# Fitting a helical minibinder to an ArsR-type domain

The site on this target, an HTH arsR-type domain-containing protein, posed a problem of mixed chemistry. Its helices presented leucines, valines and alanines alongside charged side chains, so a binder had to cover greasy surface without burying charges that lacked a partner. The starting point was an 89-residue minibinder with three helices. All structures were computed, as was each verdict on whether a change strengthened, weakened or maintained binding; nothing was measured.

Target sequence: MPAEEAVELARVLKALADPARLRLLSLVADSPTAAACACDLTEPLGLSQPTVSHHLKVLVEAGFLDGEKRGVWTWYSLVPDAVERAVAALPGLGRLARA

Starting binder: SDDDDDDDDDSPAGRAARRRRMRFQIAKLAYATLKFLAAEAGGNVSESLRRSMAEVRRELEGARDDLEEDRRLLRRIERLVAEVTAANQ

Co-folded model of the target and the binder:
Amino acid sequence: MPAEEAVELARVLKALADPARLRLLSLVADSPTAAACACDLTEPLGLSQPTVSHHLKVLVEAGFLDGEKRGVWTWYSLVPDAVERAVAALPGLGRLARA
Amino acid sequence: SDDDDDDDDDSPAGRAARRRRMRFQIAKLAYATLKFLAAEAGGNVSESLRRSMAEVRRELEGARDDLEEDRRLLRRIERLVAEVTAANQ
């Protein structure tokens, strides 16, 4: 078995097995412009800015988000195909869910 | 017009379709994380939570491609993730 693939899968799941990070991913994906300013992400979660910034950094490090500083704020967008690749890496788990 | 680079279609309808597909894909990931967390919780998973997870699984397998249903499904999974996370503490 490819150990590197198992390690990557575990890293992806650990990044997303947190309700704040899952909600953040959803909010960025649902943005009309496919990007969200960090300044707009704190209110929906009811968390402090440093806490939200930490979660966003974790999502960037896991490869789900890309951050770009635009003036004083960082804007976050989905990394192309990252969600699709993660879903493809989980068909065994997704297959069990369908059963 | 604000045309963004994408794989399929830059029209407003194409962008909306891409957002709908993305929400469904995120719902699948959210369900996978819910399963992972529920496995960690083991016996702390209530019967009510188990039934909700089964309902979500059925919707993912046979879900209609309807924007409102996809939004409700994702929000429901998010709430179940929060519930299991609280049970694990």
């Amino acid at each position: 078995m490819p150990a590197e693939e198992a390690v990557e899968l575990a890293r992806v799941l650990k990044a997303l097995a947190d309700p704040a990070r899952l909600r953040l991913l959803s909010l960025v994906a649902d943005s009309p412009t496919a990007a969200a300013c960090a300044c707009d992400l704190t209110e929906p979660l009811g968390l402090s800015q440093p806490t939200v910034s930490h979660h966003l950094k974790v999502l960037v490090e896991a490869g789900f988000l890309d951050g770009e500083k635009r003036g004083v704020w960082t804007w976050y967008s989905l990394v192309p195909d990252a969600v699709e690749r993660a879903v493809a890496a989980l068909p065994g788990l997704g297959r069990l869910a369908r059963a | 017009s604000d045309d963004d680079d994408d794989d399929d279609d830059d029209s407003p309808a194409g962008r909306a379709a891409r957002r709908r597909r993305m929400r469904f894909q995120i719902a699948k990931l959210a369900y996978a994380t819910l399963k992972f967390l529920a496995a960690e919780a083991g016996g702390n998973v209530s019967e009510s939570l188990r039934r909700s997870m089964a309902e979500v699984r059925r919707e993912l397998e046979g879900a209609r491609d309807d924007l409102e249903e996809d939004r409700r499904l994702l929000r429901r999974i998010e709430r179940l993730v929060a519930e299991v996370t609280a049970a694990n503490q």

Each round altered the parent sequence, meaning the best binder up to that point. Residues belong to the binder unless labelled as the target's.

## Round 1

Arg57Leu with Glu61Gln underperformed badly in silico. On the parent's second helix, Arg57 had grazed target Leu96, and Glu61 had rested against target Arg98. The variant could not be placed reliably. Losing an acid beside that arginine may have mattered, but such sparse contacts hardly explained the size of the drop.

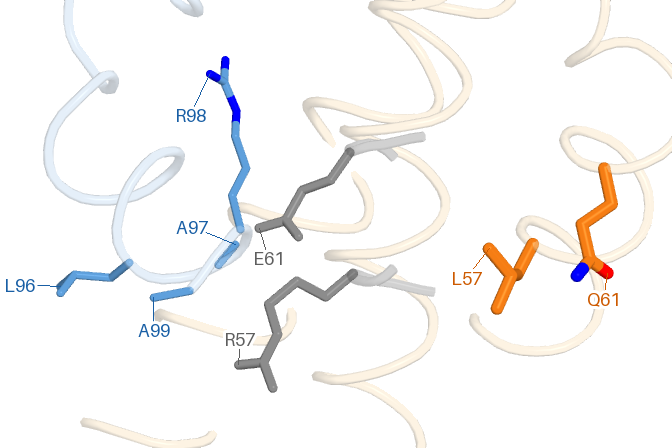
Arg57Leu and Glu61Gln on the parent's pose near target Leu96 and Arg98, with old side chains gray, new ones orange and target residues blue. Throughout, dashed lines are the polar contacts of just the one model drawn; the text follows the consensus of the predictions, so the two can differ.

## Round 2

Together, Arg23Lys, Leu29Tyr, Leu37Gly and Glu78Phe were expected to hurt severely. No trustworthy complex emerged. Leu29 had nestled among target Leu16, Val83, Ala86 and Val87, perhaps too tight a space for tyrosine. Phenylalanine could replace neither Glu78's salt bridge to target Arg23 nor its hydrogen bond to target Ser26, and glycine tends to weaken helices.

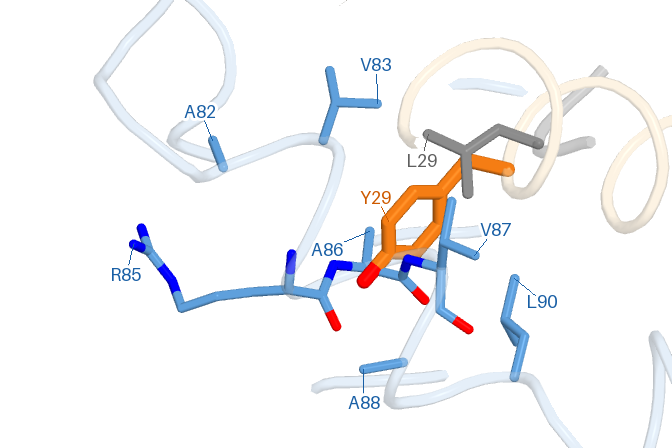
Leu29Tyr overlaid on the parent's pose, beside target Val83, Ala86 and Val87.

## Round 3

The variant carrying Leu29Ile and Ala82Val underperformed in silico. Ile29 kept target Leu16, Ala86 and Val87 but lost target Val83, while position 82 still met target Pro19. Isoleucine branches closer to the backbone than leucine, so it may have filled the hydrophobic pocket less well.

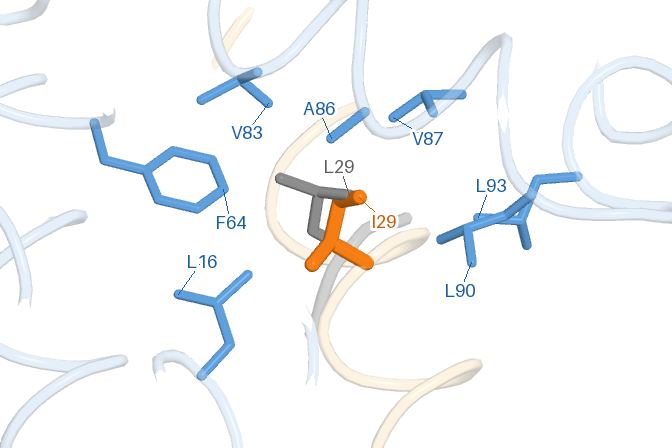
Leu29Ile among target Leu16, Val83, Ala86 and Val87.

## Round 4

Met22Ile and Gln25Tyr underperformed by a wide margin in silico. Met22 had lain against target Leu78 and Val83, and Gln25 against target Val87. Stiffer replacements possibly fitted these surfaces poorly, though the variant's position was too uncertain to tell.

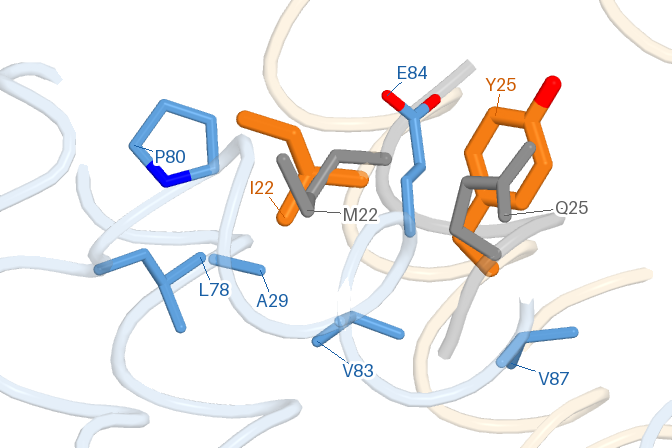
Met22Ile and Gln25Tyr with target Leu78, Val83 and Val87.

## Round 5

The combination of Leu29Val, Ala32Ser, Glu61Asp and Arg71Lys was expected to hurt. Like isoleucine, valine at 29 lost target Val83, and the shorter Asp61 left target Arg98. Ser32 gained target Leu93 and Lys71 formed a salt bridge with target Asp30, but these additions apparently did not compensate.

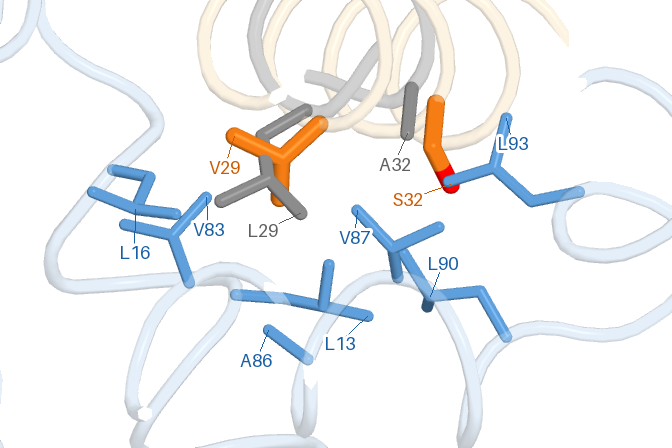
Leu29Val and Ala32Ser near target Leu16, Val83 and Leu93.

## Round 6

In silico, Arg19Lys, Arg23Ala, Phe36Gln and Glu61Ile together greatly underperformed the parent sequence. Arg19 had hydrogen-bonded to the backbone of target Pro32, Arg23 had paired with target Asp30, and Phe36 had covered target Leu13. Disturbing both ends of the first helix's binding face may explain why no dependable pose was found.

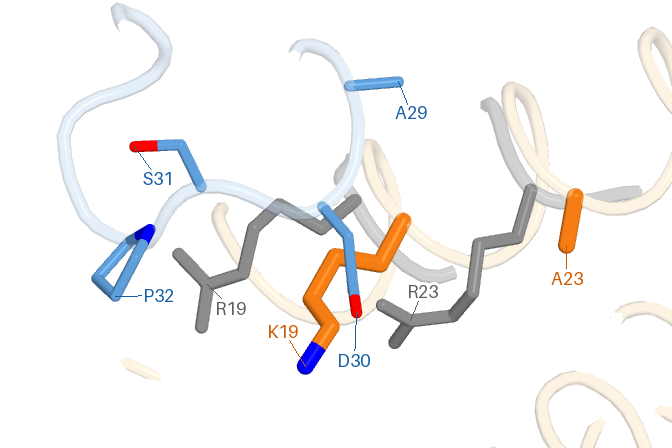
Arg19Lys and Arg23Ala superimposed on the parent's pose by target Asp30 and Pro32.

## Round 7

Asp7Arg, Gln25Val, Arg57Leu and Arg75Trp were expected to hurt greatly as a set. Replacing Arg75 removed a positive charge close to target Arg23, ordinarily a relief, yet the binder had no convincing placement. Arg57Leu recurred from round 1, but again its own effect could not be separated.

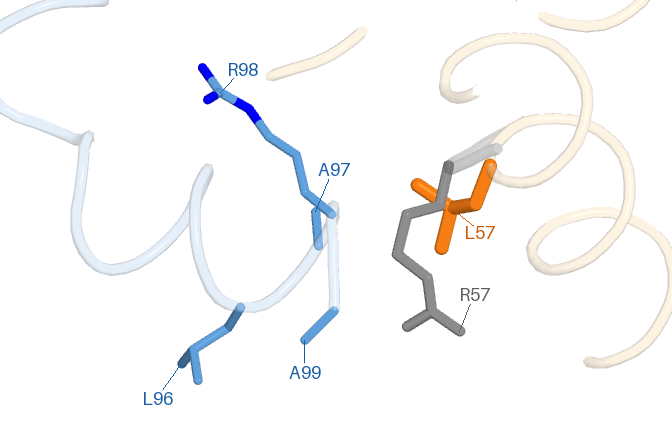
Arg57Leu laid onto the parent's pose near target Leu96 and Ala97.

## Round 8

With Ala30Ile and Arg57Glu, the binder underperformed sharply in silico. Ile30 retained target Leu22 and added target Ser26, while position 57 still skimmed target Leu96. Contacts appeared with target Ala29 and Pro80, but Arg23 lost its salt bridge, Thr33 left target Ala17, and Glu78 left target Leu22. The extra bulk at 30 may have displaced its neighbours.

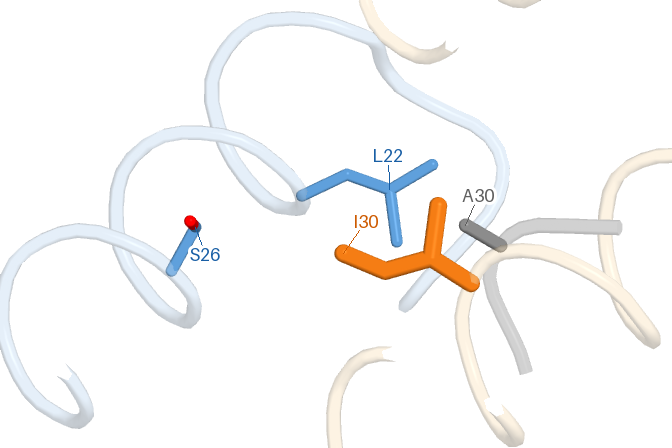
Ala30Ile beside target Leu22 and Ser26.

## Round 9

Pairing Arg23Lys with Leu29Val was expected to hurt badly. Lys23 preserved the salt bridge to target Asp30 and added a hydrogen bond to target Ser26. However, Val29 lost target Val83 and Ala86, and Ile26 also lost target Val83. Rounds 3 and 5 had likewise suggested that leucine's reach mattered at 29.

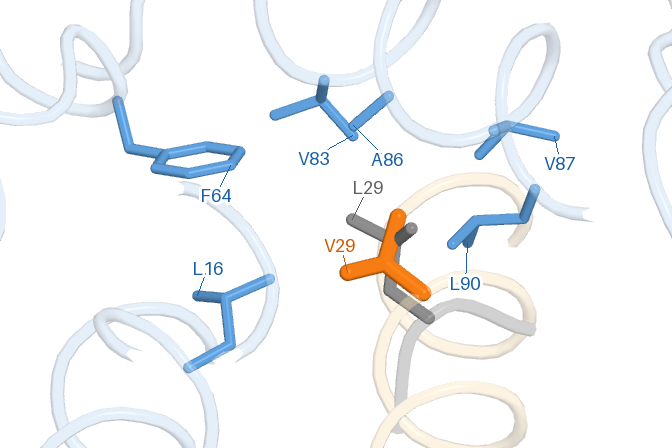
Leu29Val with target Leu16, Val83, Ala86 and Val87.

## Round 10

A binder bearing Lys28Ile, Arg57Val, Glu78Trp and Thr85Leu underperformed heavily in silico. Its placement was unresolved. Lys28 had touched target Val87, and Thr85 target Pro19. As in round 2, an aromatic ring replaced the Glu78 carboxylate that had paired with target Arg23, one plausible cause among several.

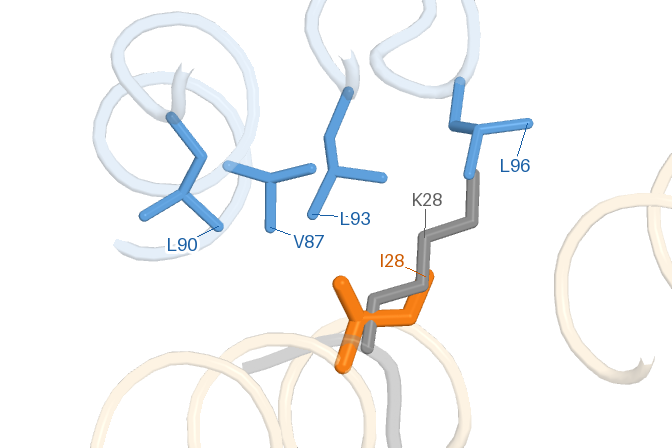
Lys28Ile near target Val87, Leu93 and Leu96.

## Round 11

Arg23Leu with Thr33Ser outperformed the parent sequence in silico, and both changes were carried forward. Leu23 gave up the salt bridge but lay against target Ala29 and Asp30, while Arg19 gained a hydrogen bond to the backbone of that aspartate.

Ser33 kept threonine's contacts with target Leu16 and Ala17 and added a hydrogen bond to the backbone of target Leu13. Phe36 also reached target Lys14, and Val81 target Asp18. Shedding threonine's methyl group may have let the helix settle more snugly, although neither change was tested alone.

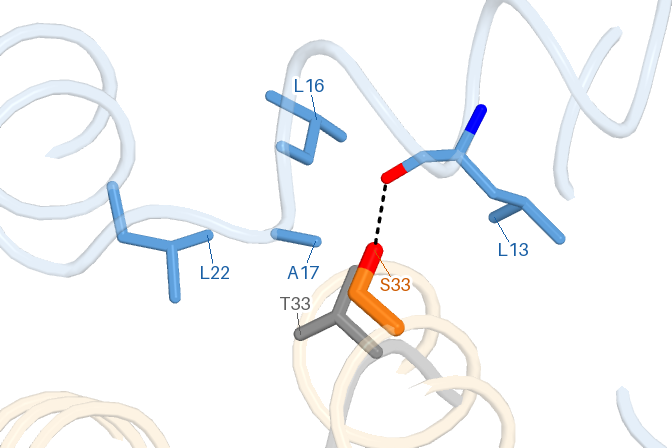
Thr33Ser alongside target Leu13, Leu16 and Ala17.

## Round 12

Leu23Lys, Gln25Ile, Ala32Val and Arg57Phe were jointly expected to hurt severely relative to the new parent. The complex could not be modelled with confidence. Lysine restored a charge where Leu23 had met target Ala29 and Asp30, and valine may have crowded the spot where Ala32 sat against target Leu90.

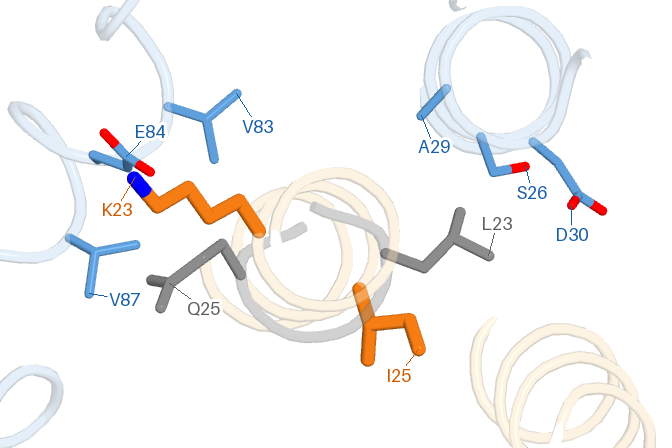
Leu23Lys and Gln25Ile on the parent's pose, near target Asp30, Val83 and Val87.

## Round 13

Combining Ile26Tyr and Arg75Gln gave a design that greatly underperformed in silico. Tyr26 touched target Leu25 and Val83, just as isoleucine had, and Gln75 no longer put a like charge near target Arg23. These contacts did not explain the result, though a large ring with a polar tip may suit that greasy patch poorly.

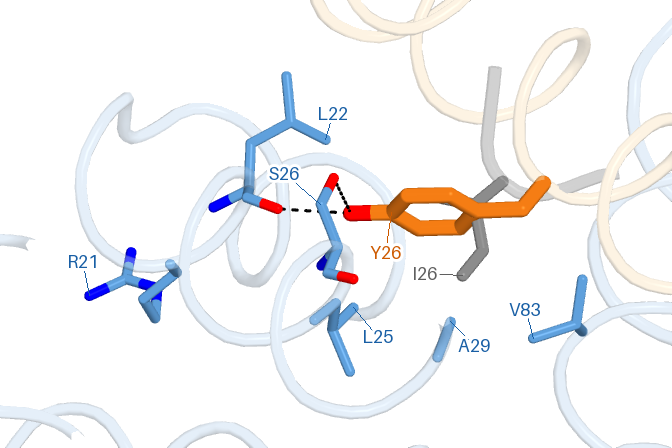
Ile26Tyr among target Leu22, Leu25 and Val83.

## Round 14

Arg64Asp plus Leu67Asn was expected to hurt greatly. Arg64, in a loop, had made a backbone hydrogen bond with target Arg98, while Leu67 on the third helix had only brushed target Asp30. No reliable pose remained. The changes may have unsettled the binder's own fold, something these contacts could not establish.

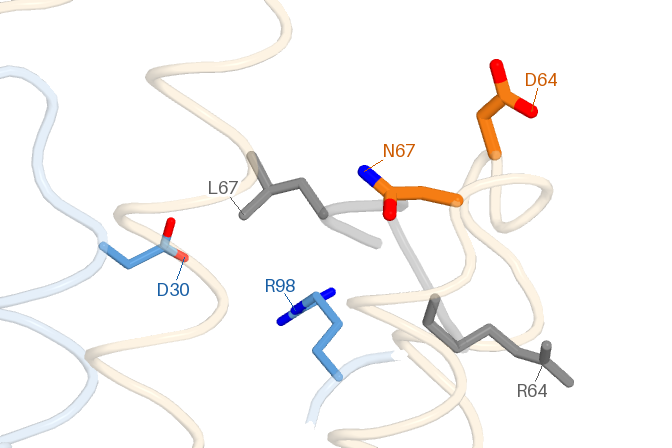
Arg64Asp and Leu67Asn overlaid on the parent's pose with target Asp30 and Arg98.

## Round 15

A binder bearing Asp8Gly, Gln25Leu, Lys28Ile and Thr85Ile outperformed in silico and became the parent sequence. Gln25 had by now only grazed target Val83 and Val87, whereas Leu25 pressed against both, along with target Glu84 and Ala97. Ile28 kept target Val87 and Leu96 and exchanged target Leu93 for Ala97. Leu29 gained target Leu90, while Val81 lost target Leu22.

Gly8 made no lasting contact and Ile85 only faint ones, so a broader hydrophobic face at 25 and 28 was the likeliest explanation, though unproven. Lys28Ile had also appeared in round 10, a reminder that a combined result says little about any single change.

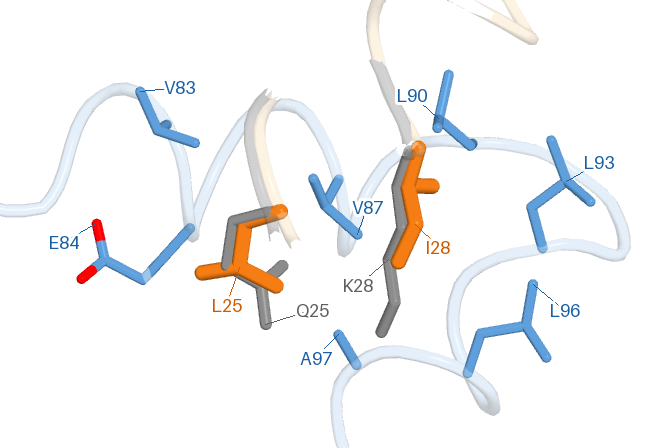
Lys28Ile and Gln25Leu with target Val83, Val87, Leu96 and Ala97.

## Round 16

Ser33Trp and Ala82Asp together were expected to hurt badly. The binder's position became uncertain. Tryptophan was probably too large for the niche where Ser33 had bonded to the backbone of target Leu13, and Asp82 introduced a charge where alanine had skimmed target Pro19.

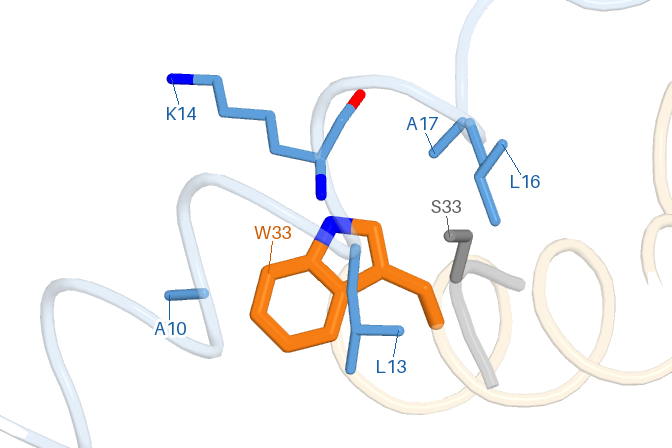
Ser33Trp near target Leu13, Leu16 and Ala17.

## Round 17

The pair Ala54Glu and Leu74Ile underperformed in silico. Neither new side chain held a steady contact, although Leu74 had lightly touched target Ser26. The pose shifted: Leu34 and Ser52 met target Pro19, while Arg19 lost its hydrogen bond to target Asp30, Ile28 lost target Leu96, and Leu29 lost target Phe64. Altered packing within the binder may have been responsible.

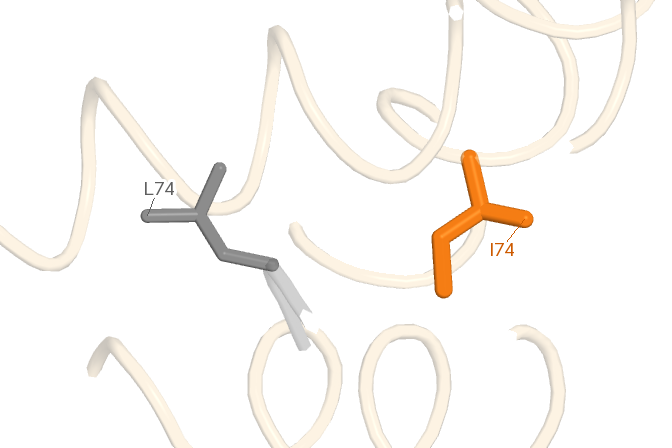
Leu74Ile, with the parent binder laid onto the variant's pose and no target residue near enough to draw.

## Round 18

Asp2Asn with Phe24Tyr roughly matched the parent sequence in silico and was not carried forward. Position 2 still had no stable contact. Tyr24 leaned on target Leu96, which phenylalanine had merely brushed, and hydrogen-bonded to its backbone. Such a bond may only repay the cost of stripping water from its partners.

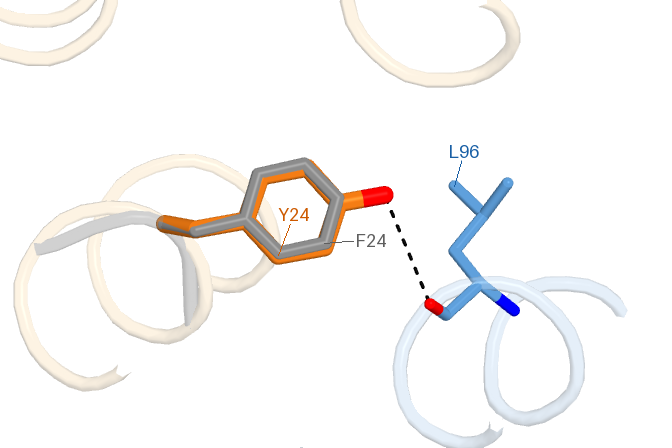
Phe24Tyr beside target Leu96.

## The resulting design

The best design came from round 15 and far outperformed the start in silico, with a confidently predicted interface. It carried Asp8Gly, Arg23Leu, Gln25Leu, Lys28Ile, Thr33Ser and Thr85Ile.

Final binder: SDDDDDDGDDSPAGRAARRRRMLFLIAILAYASLKFLAAEAGGNVSESLRRSMAEVRRELEGARDDLEEDRRLLRRIERLVAEVIAANQ

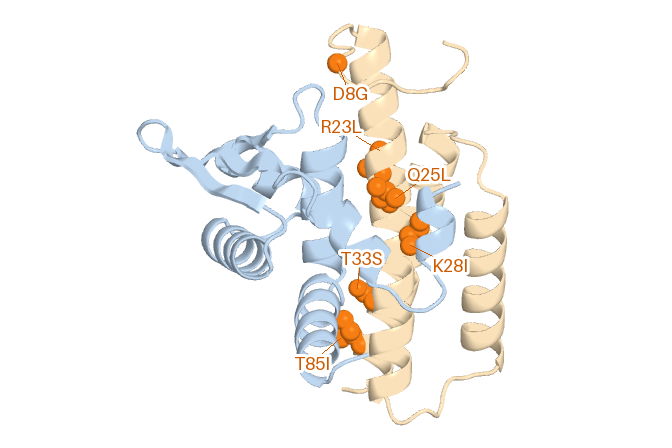
The final complex, with the target pale blue, the binder pale orange and side chains that differ from the start as orange spheres.

## What this target wants

The predictions favored an aliphatic face on the first helix. Met22, Leu25, Ile26, Ile28 and Leu29 covered the surface around target Val83 and Val87, with leucine at 29 reaching more of it than isoleucine or valine. Small residues suited positions 30, 32 and 33, where Ser33 bonded to the target backbone, and Phe36 extended the face over target Leu13.

At the polar margins, the favored design paired Arg19 and Arg71 with target Asp30, and Glu78 with target Arg23. Position 23 could forgo its salt bridge and take leucine.

The predictions disfavored variants with extra bulk at 26, 30, 32 or 33, a replacement for Leu29, or an aromatic ring at 78. Every variant that replaced Arg57 also fared poorly, despite that residue's slight contact. Because changes always came in groups, each of these single-position preferences remained an inference.